# Varying an antibody Fv against a ribbon-helix-helix protein from Labrys

The target is a ribbon-helix-helix domain-containing protein from Labrys, possibly just one domain of it.

Target sequence: MRIAGHSTTVRLEAAFWQVLDEMARREGLSTSRLISVLYEEALERHGAAPNFASLLRTVCLLYRGMIPPEG

The site was mostly helical, with a hydrophobic patch bordered by charged side chains. The binder was an antibody Fv.

Starting design: VH: DVQLVESGGGLVQPGGSRKLSCAASGFTFSDQYMHWVRQAPEMGLEWVAYISSSGSTKYYGDTVKGRFTISRDNPKNTLFLQMTSLRSEDTAMYYCARLLDLLLPTPEDEDYWGQGTSVTVSS VL: NIMLTQSPSSLAVSAGERVTMSCKSTQSGRLEILPVIQLAWYQQKPGQSPKLLIYWAMTRDSGVPDRFTGSGSGTDFTLTINSVQPEDLAVYYCHQSSKYDTFGGGTKLEIK

Backbone model:
């Protein structure tokens, strides 16, 4: 997977990938692009993106709290 | 117990300089991003600056950029704000803060503010 | 830069009443979820330092009573106090943390 123009591996459980794919569709983005935007936000704030998989899981949980799964 | 104690405030003339200190205890200071936030009398909160745990990344609010420098001494658990070219609108209570990292929080992260130190810029 | 506008600037209510206050951002961010992640509410009682109430727009900080509820997304966020208590007399600030930190102008809550 490419993040911010770099080839990298993000390891997440399958359920989180399903949420990320749904989020990306809602935003009109590819899943890779969605993840790159989140990575860039972390880099801008912190100068680094430690625990990026944890950020992605948190985002998925918050998204689900706002927008219930498709019925 | 987490404690953040600011010092170094007081009366200063316009154009002058002042260095504020914040002594930290009760947590691993070198692991935390630290902030300065100020509040002018009868006014709201204004973010001033923050600094990464290592000190390698620093950001400033537009109203202080170029005049203020945030720094830290991790071995001494101390945060600093060097202020120069002070103006009357810099008159405020200055808070040292350990703000929760909203993008990358851990279960141990806590938001904590000191009691502040007052800076008055007056002729 | 992002600006946060809070309304009303002040209000006074009786204890037990429900209070709602607004925080609006000038920009929605690059993703709909980002403002939610980056939005917090602070309480500042008279003579005291600010205290975190809500983070991630809707998550109460430890020890915050359940009468405090945060909600919203995009550019529009709301803090609700369902049954105001006398000790809730304070100024309430929203805060957004992106590359920079931004505070709203505050909403002053008084108890009649």
């Amino acid at each position: 997977m490419r993040i911010a123009g770099h080839s990298t591996t993000v390891r997440l459980e399958a359920a989180f990938w399903q949420v990320l794919d749904e989020m990306a569709r809602r935003e009109g983005l590819s899943t890779s692009r969605l993840i790159s935007v989140l990575y860039e936000e972390a880099l801008e704030r912190h100068g680094a993106a430690p625990n990026f998989a944890s950020l992605l899981r948190t985002v998925c949980l918050l998204y689900r709290g706002m927008i219930p799964p498709e019925g | 117990d987490v404690q953040l104690v600011e010092s170094g405030g007081g009366l200063v003339q316009p154009g002058g300089s002042r260095k504020l200190s914040c002594a930290a205890s009760g947590f691993t200071f070198s692991d935390q991003y630290m902030h300065w936030v100020r509040q002018a009398p009868e006014m709201g909160l204004e973010w001033v600056a923050y600094i990464s745990s290592s000190g390698s990344t620093k950001y400033y609010g537009d109203t202080v950029k170029g005049r203020f420098t945030i720094s830290r001494d991790n071995p001494k658990n101390t945060l600093f704000l060097q202020m120069t070219s002070l103006r009357s609108e810099d008159t405020a209570m200055y808070y040292c803060a350990r703000l929760l990292d909203l993008l990358l929080p851990t279960p141990e992260d806590e938001d904590y503010w000191g009691q502040g130190t007052s800076v008055t810029v007056s002729s | 830069n992002i600006m946060l506008t809070q309304s009303p600037s002040s209000l006074a209510v009786s204890a037990g009443e429900r209070v709602t206050m607004s925080c609006k951002s000038t920009q929605s961010g690059r993703l709909e979820i980002l403002p939610v992640i980056q939005l917090a509410w602070y309480q500042q009682k008279p003579g005291q330092s600010p205290k975190l109430l809500i983070y991630w727009a809707m998550t109460r900080d430890s020890g915050v009573p359940d009468r405090f509820t945060g909600s919203g997304s995009g550019t529009d966020f709301t803090l609700t106090i369902n049954s105001v208590q006398p000790e809730d007399l304070a100024v309430y600030y929203c805060h957004q943390s992106s590359k920079y930190d931004t505070f709203g102008g505050g909403t002053k809550l008084e108890i009649k």

Binder residues carry H: for the heavy chain or L: for the light chain, target residues carry no prefix, and numbering runs sequentially along each chain. Every structure and outcome here came from a computational prediction, with nothing measured at the bench.

At the start, CDR-L1 lay across the hydrophobic patch, from Leu34 and Leu38 to Leu62 and Met66, while the heavy-chain loops and CDR-L3 gathered around Arg45 and His46. Each variant was made from the incumbent, the best design up to that point, and compared with it.

## Variant 1

H:Tyr50Trp + H:Thr57Tyr scored below the starting design. In CDR-H2, tryptophan still packed against Arg45 but lost the tyrosine's hydrogen bond to its backbone. H:Tyr57 gained contact with Gly47, yet hydrogen bonds from H:Tyr33 to the His46 side chain and from H:Tyr59 to the Glu44 backbone also disappeared. The added bulk may have disturbed this polar network.

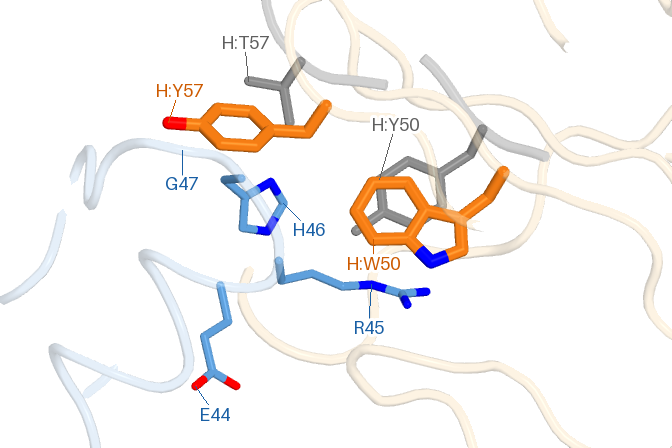
H:Tyr50Trp + H:Thr57Tyr beside Glu44, Arg45, His46 and Gly47, with old side chains gray, new ones orange and target residues blue. Here and below, any dashes link polar atoms that lie close in one sampled model; the description keeps to bonds found in a majority of the models.

## Variant 2

With H:Tyr50Asp + H:Leu103Ile + L:Leu31Asn, predicted binding was far weaker. The complex could not be placed reliably, so only the old contacts offered clues. H:Tyr50 and H:Leu103 had rested against Arg45, and L:Leu31 against Glu27, Leu34, Val37 and Leu38. A polar asparagine plausibly suited that largely greasy surface poorly, though any of the substitutions could have contributed.

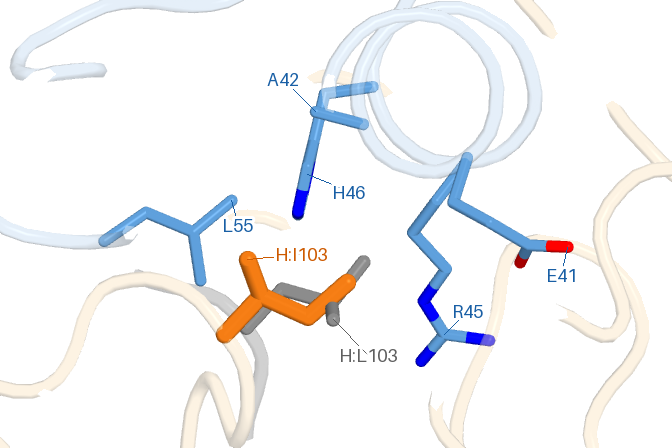
H:Leu103Ile laid onto the earlier design's pose, near Glu41, Ala42, Arg45, His46 and Leu55.

## Variant 3

L:Ile33Glu + L:Ser98Thr was much less likely to bind, by the model, and gave no dependable pose. L:Ile33 had nestled among Met23, Val59, Leu62, Tyr63 and Met66, where burying a carboxylate would be costly. That seemed the likelier cause, since threonine could in principle keep the backbone hydrogen bond that L:Ser98 made to Arg45.

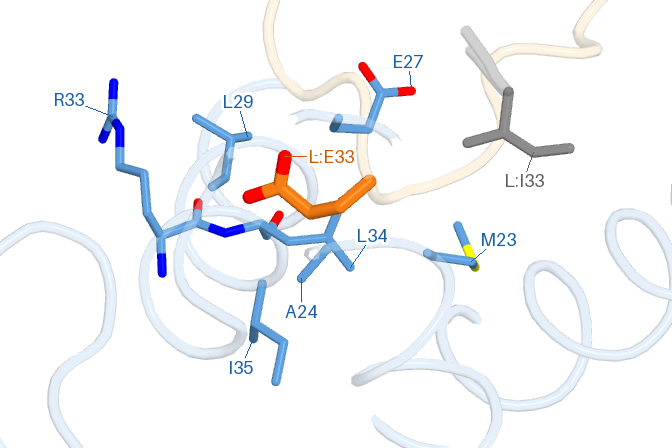
L:Ile33Glu laid onto the earlier design's pose, with Met23, Glu27, Leu29 and Leu34 among the residues drawn.

## Variant 4

Predicted binding was stronger with H:Leu104Phe + L:Val36Ile. In CDR-H3, the leucine had touched His46, Pro50 and Leu55; phenylalanine kept His46 and Leu55 and exchanged Pro50 for Ala42 and Ala49. L:Ile36 packed on Met66, as valine had. The broad ring probably filled its hollow better, although the substitutions were not tested apart. Both were carried forward in the new incumbent.

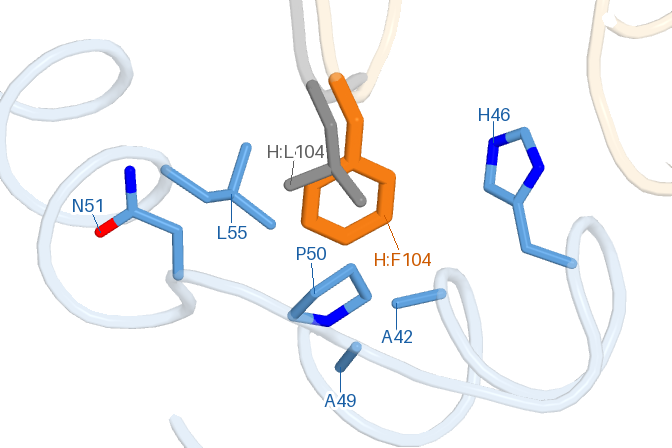
H:Leu104Phe among Ala42, His46, Ala49, Pro50, Asn51 and Leu55.

## Variant 5

H:Thr57Ile + L:Leu31Phe + L:Leu34Phe fell far below the incumbent, and its placement was uncertain. H:Thr57 had only grazed His46, but both CDR-L1 leucines had packed against Leu38, with L:Leu34 also meeting Glu41. Rigid rings side by side may have been too large for that helix face, despite being hydrophobic.

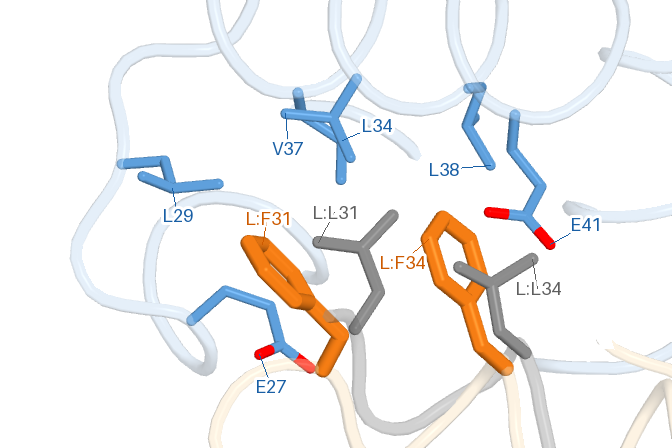
L:Leu31Phe + L:Leu34Phe near Glu27, Leu29, Leu34, Val37, Leu38 and Glu41.

## Variant 6

H:Leu103Phe + H:Glu108Asp left predicted binding about unchanged, and neither was kept. In the incumbent, H:Leu103 lay against Ala42 and Leu55. Phenylalanine reached Glu41, Ala42 and His46 but gave up Leu55, apparently an even trade. Neither acid at H:108 made steady contact with the target.

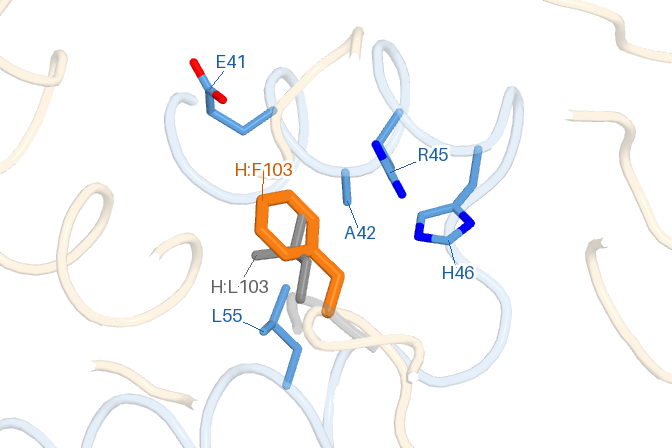
H:Leu103Phe beside Glu41, Ala42, Arg45, His46 and Leu55.

## Variant 7

The model found H:Tyr33Glu + L:Ile36Val less likely to bind. In CDR-H1, glutamate still hydrogen-bonded to His46, but the tyrosine's packing and its bond to the His46 backbone were gone. The restored valine still touched Met66, while L:Leu34 slipped off Leu38. A polar contact alone seemed a poor replacement for the ring, though the reversion may have shared the cost.

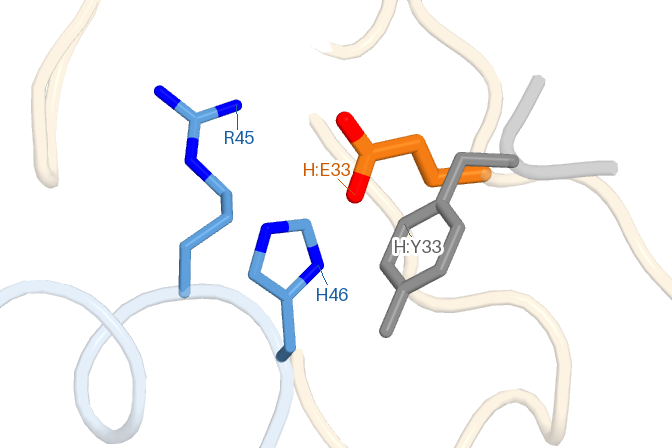
H:Tyr33Glu next to Arg45 and His46.

## Variant 8

For L:Arg30His + L:Leu34Ala, predicted binding was much weaker, with no trustworthy pose. L:Arg30 had lain on Val37 and formed salt bridges with Glu40, Glu41 and Glu44. Histidine is shorter and mostly neutral, and alanine could hardly cover Leu38 and Glu41 as leucine had, so charge pairing and packing were probably lost together.

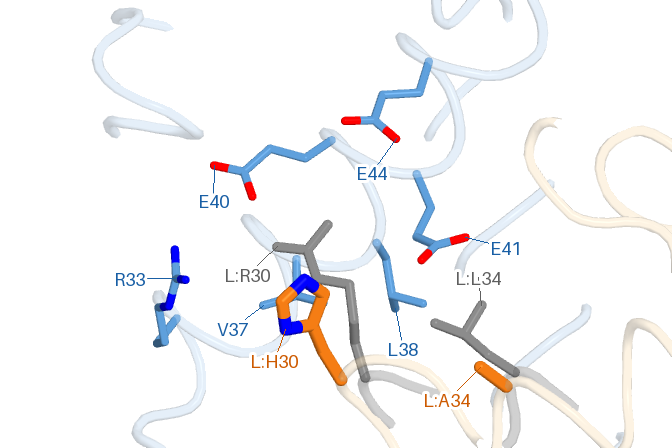
L:Arg30His + L:Leu34Ala near Val37, Leu38, Glu40, Glu41 and Glu44.

## Variant 9

H:Tyr33Pro + L:Glu32Leu + L:Ile37Leu scored below the incumbent. Proline scarcely reached His46 and made none of the tyrosine's hydrogen bonds. L:Leu32 kept the backbone bond to Glu27 and removed a like-charge pairing with it, but forfeited the salt bridge to Arg26. L:Leu37 added Leu62 to its contact with Val59, while L:Ile33 lost Leu62 and Tyr63. The losses appeared to outweigh the gains.

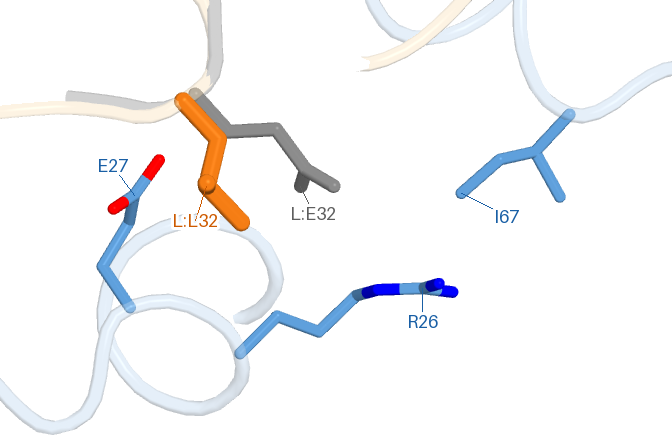
L:Glu32Leu with Arg26, Glu27 and Ile67.

## Variant 10

H:Tyr50Trp + L:Arg30Thr + L:Ser97Thr was far less likely to bind, by the model. Threonine at L:30 held on to Val37 but made no salt bridges to the glutamates. Tryptophan again lacked the bond to the Arg45 backbone, and H:Phe104 came away from Leu55. Position L:97 only brushed Arg45 before and after, which pointed to the other substitutions.

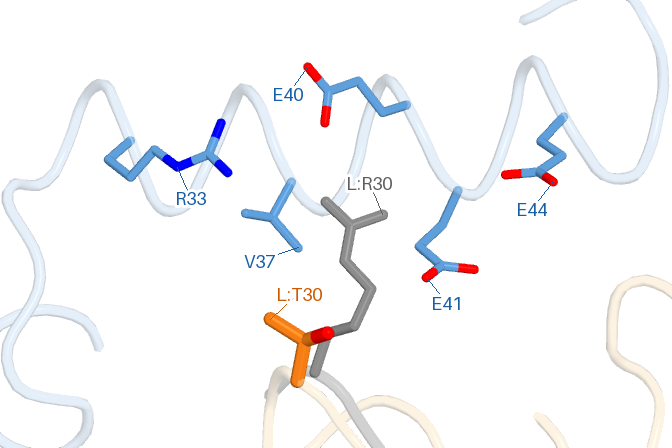
L:Arg30Thr facing Arg33, Val37, Glu40, Glu41 and Glu44.

## Variant 11

Predicted binding weakened with H:Asp31Ser + H:Leu103Gly + L:Met58Ser. Glycine made a backbone hydrogen bond to His46 but had no side chain to cover Ala42 and Leu55, and neighboring H:Phe104 lost Ala49. The serines had little or no contact with the target. A new salt bridge from H:Asp101 to Arg45 apparently could not make up for the missing packing.

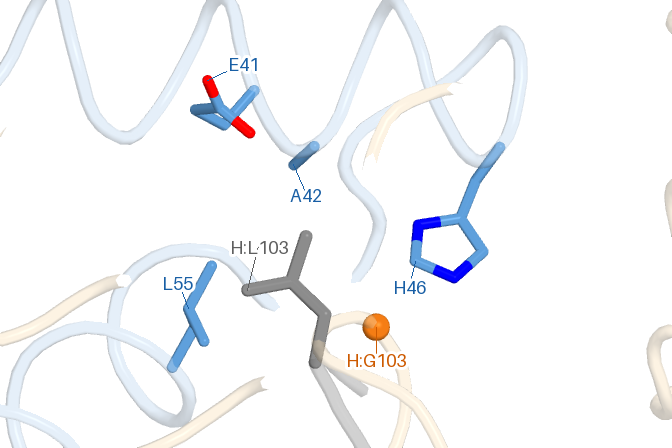
H:Leu103Gly near Glu41, Ala42, His46 and Leu55.

## Variant 12

L:Arg30Phe + L:Gln38Asp scored far below the incumbent, and the model settled on no convincing arrangement. L:Gln38 had hydrogen-bonded to Glu41, which an aspartate would tend to repel. With the arginine's positive charge also removed, the loop was presumably a poor electrostatic match for the glutamate cluster.

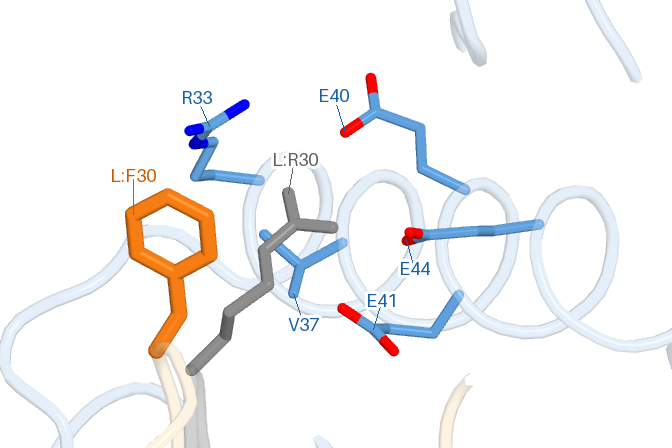
L:Arg30Phe near Arg33, Val37, Glu40, Glu41 and Glu44.

## Variant 13

H:Leu103Phe + L:Ile37Leu + L:Ser97Ala scored above the incumbent. This time H:Phe103 retained Ala42 and Leu55 while adding Glu41, Arg45 and His46. Position L:37 shifted from Val59 to Leu55 and Leu62, and L:Ala97 remained at the fringe of Arg45. H:Tyr33 lost its bond to the His46 side chain, and L:Arg30 its salt bridge to Glu44.

Fuller packing around Leu55 may have outweighed those losses. However, H:Leu103Phe had appeared in a neutral variant and L:Ile37Leu in a losing one, so the credit went to the combination. All three substitutions passed into the new incumbent.

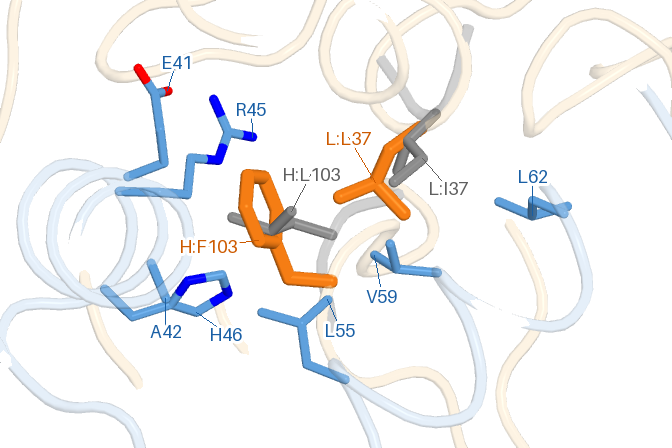
H:Leu103Phe + L:Ile37Leu among Glu41, Ala42, Arg45, His46, Leu55, Val59 and Leu62.

## Variant 14

By the model, H:Tyr33Ile + L:Glu32Lys was less likely to bind. Isoleucine packed on His46 but had no hydroxyl to bond to its backbone. Lysine kept the backbone bond to Glu27 and packed against it, yet lost the glutamate's salt bridge to Arg26 and its contact with Met66. As in variant 9, both positions changed together, so their costs could not be separated.

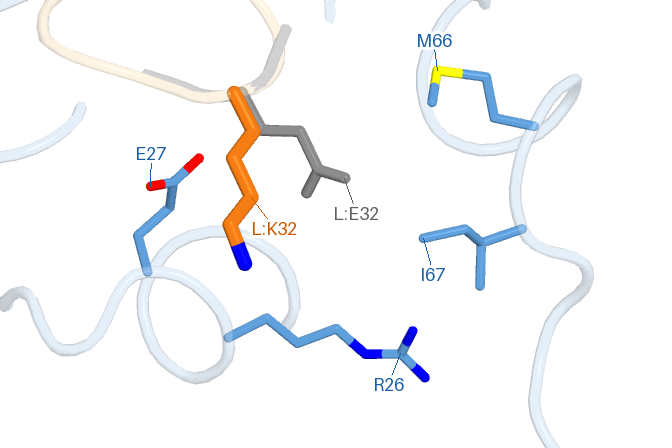
L:Glu32Lys beside Arg26, Glu27, Met66 and Ile67.

## Variant 15

H:Phe104Met + L:Arg30Asn made predicted binding far weaker. The ring had covered Ala42, His46, Ala49, Asn51 and Leu55, whereas methionine merely skimmed His46. In the incumbent, L:Arg30 packed on Val37 and paired with Glu40, despite the nearby positive charge of Arg33; asparagine only brushed Glu27. L:Glu32 also lost Arg26 and L:Ile33 lost Val59, suggesting that both loops had loosened.

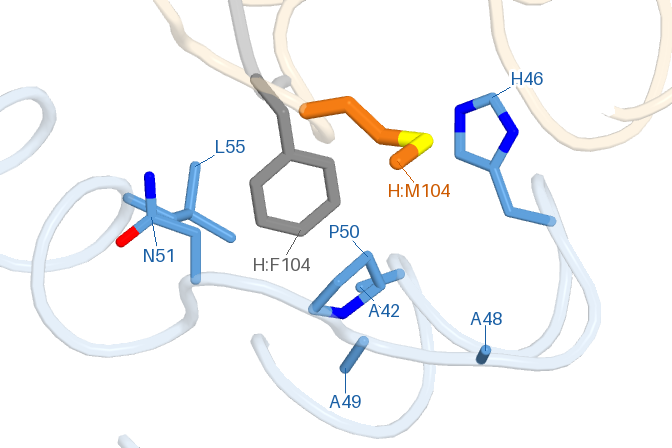
H:Phe104Met with Ala42, His46, Ala49, Asn51 and Leu55 among the residues drawn.

## Variant 16

H:Gln32Tyr + H:Ser52Asn + H:Thr57Val scored about level with the incumbent, which stayed in place. Position H:32 had no steady contact with either residue, H:Asn52 came just within reach of His46, and H:Val57 turned the threonine's glancing touch on His46 into packing. These peripheral changes seemed to matter little.

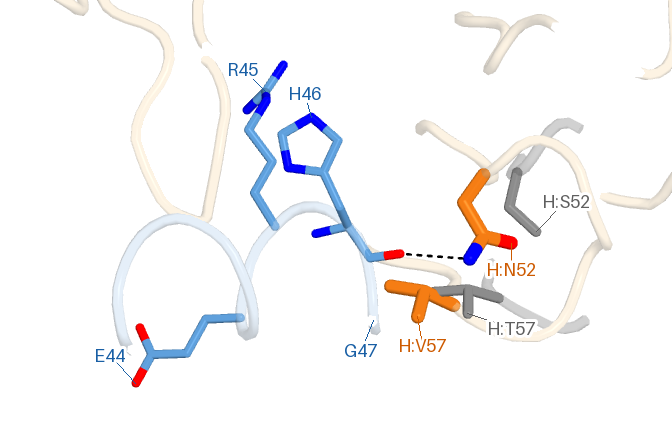
H:Thr57Val + H:Ser52Asn near Glu44, Arg45, His46 and Gly47.

## Variant 17

With L:Arg30His + L:Leu34Ile, predicted binding was weaker. Histidine hydrogen-bonded to Glu41 but gave up Val37 and the Glu40 salt bridge, and L:Glu32 parted from Arg26. Isoleucine preserved the packing on Leu38 and Glu41. That may explain why the drop was milder than in variant 8, although the incumbent had also changed since then.

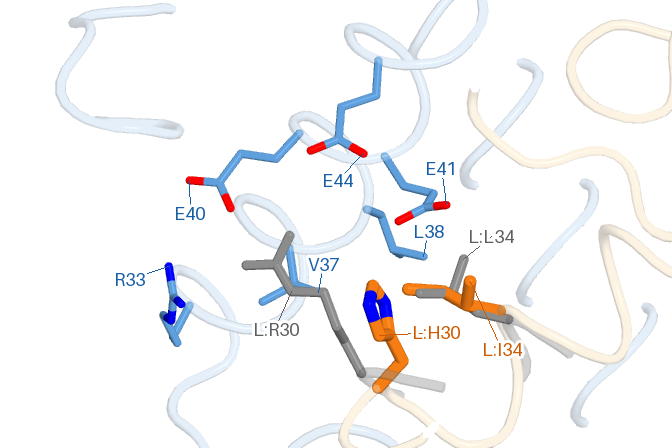
L:Arg30His + L:Leu34Ile near Val37, Leu38, Glu40, Glu41 and Glu44.

## The final design

Variant 13 was the best overall, carrying H:Leu103Phe + H:Leu104Phe + L:Val36Ile + L:Ile37Leu + L:Ser97Ala. It scored far above the starting design, although its predicted interface was only moderately confident.

Final design: VH: DVQLVESGGGLVQPGGSRKLSCAASGFTFSDQYMHWVRQAPEMGLEWVAYISSSGSTKYYGDTVKGRFTISRDNPKNTLFLQMTSLRSEDTAMYYCARLLDLFFPTPEDEDYWGQGTSVTVSS VL: NIMLTQSPSSLAVSAGERVTMSCKSTQSGRLEILPILQLAWYQQKPGQSPKLLIYWAMTRDSGVPDRFTGSGSGTDFTLTINSVQPEDLAVYYCHQASKYDTFGGGTKLEIK

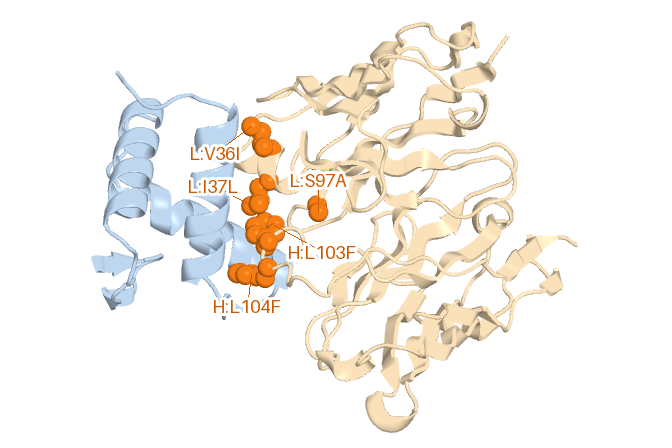
The final complex, with the target pale blue, the binder pale orange and side chains that differ from the start shown as orange spheres.

## What this target wants

The predictions favored broad hydrophobic cover of Ala42, His46 and Leu55, supplied by phenylalanines at H:103 and H:104. Along the neighboring patch they favored aliphatic side chains: leucines at L:31 and L:34 against Leu38, isoleucine at L:33 against Met23, Val59, Leu62 and Tyr63, isoleucine at L:36 on Met66, and leucine at L:37 on Leu55 and Leu62.

At the polar rim, they favored arginine at L:30 and glutamine at L:38 facing the glutamates, glutamate at L:32 facing Arg26, and tyrosines at H:33 and H:50 bonding to the backbone of His46 and Arg45. Every variant that replaced L:Arg30, H:Tyr33 or H:Tyr50 scored lower.

The predictions argued against polar or charged residues in the hydrophobic patch, paired aromatic rings at L:31 and L:34, an acid beside Glu41, and loss of bulk at the CDR-H3 tip. Because substitutions always came in groups, each of these preferences remained an inference.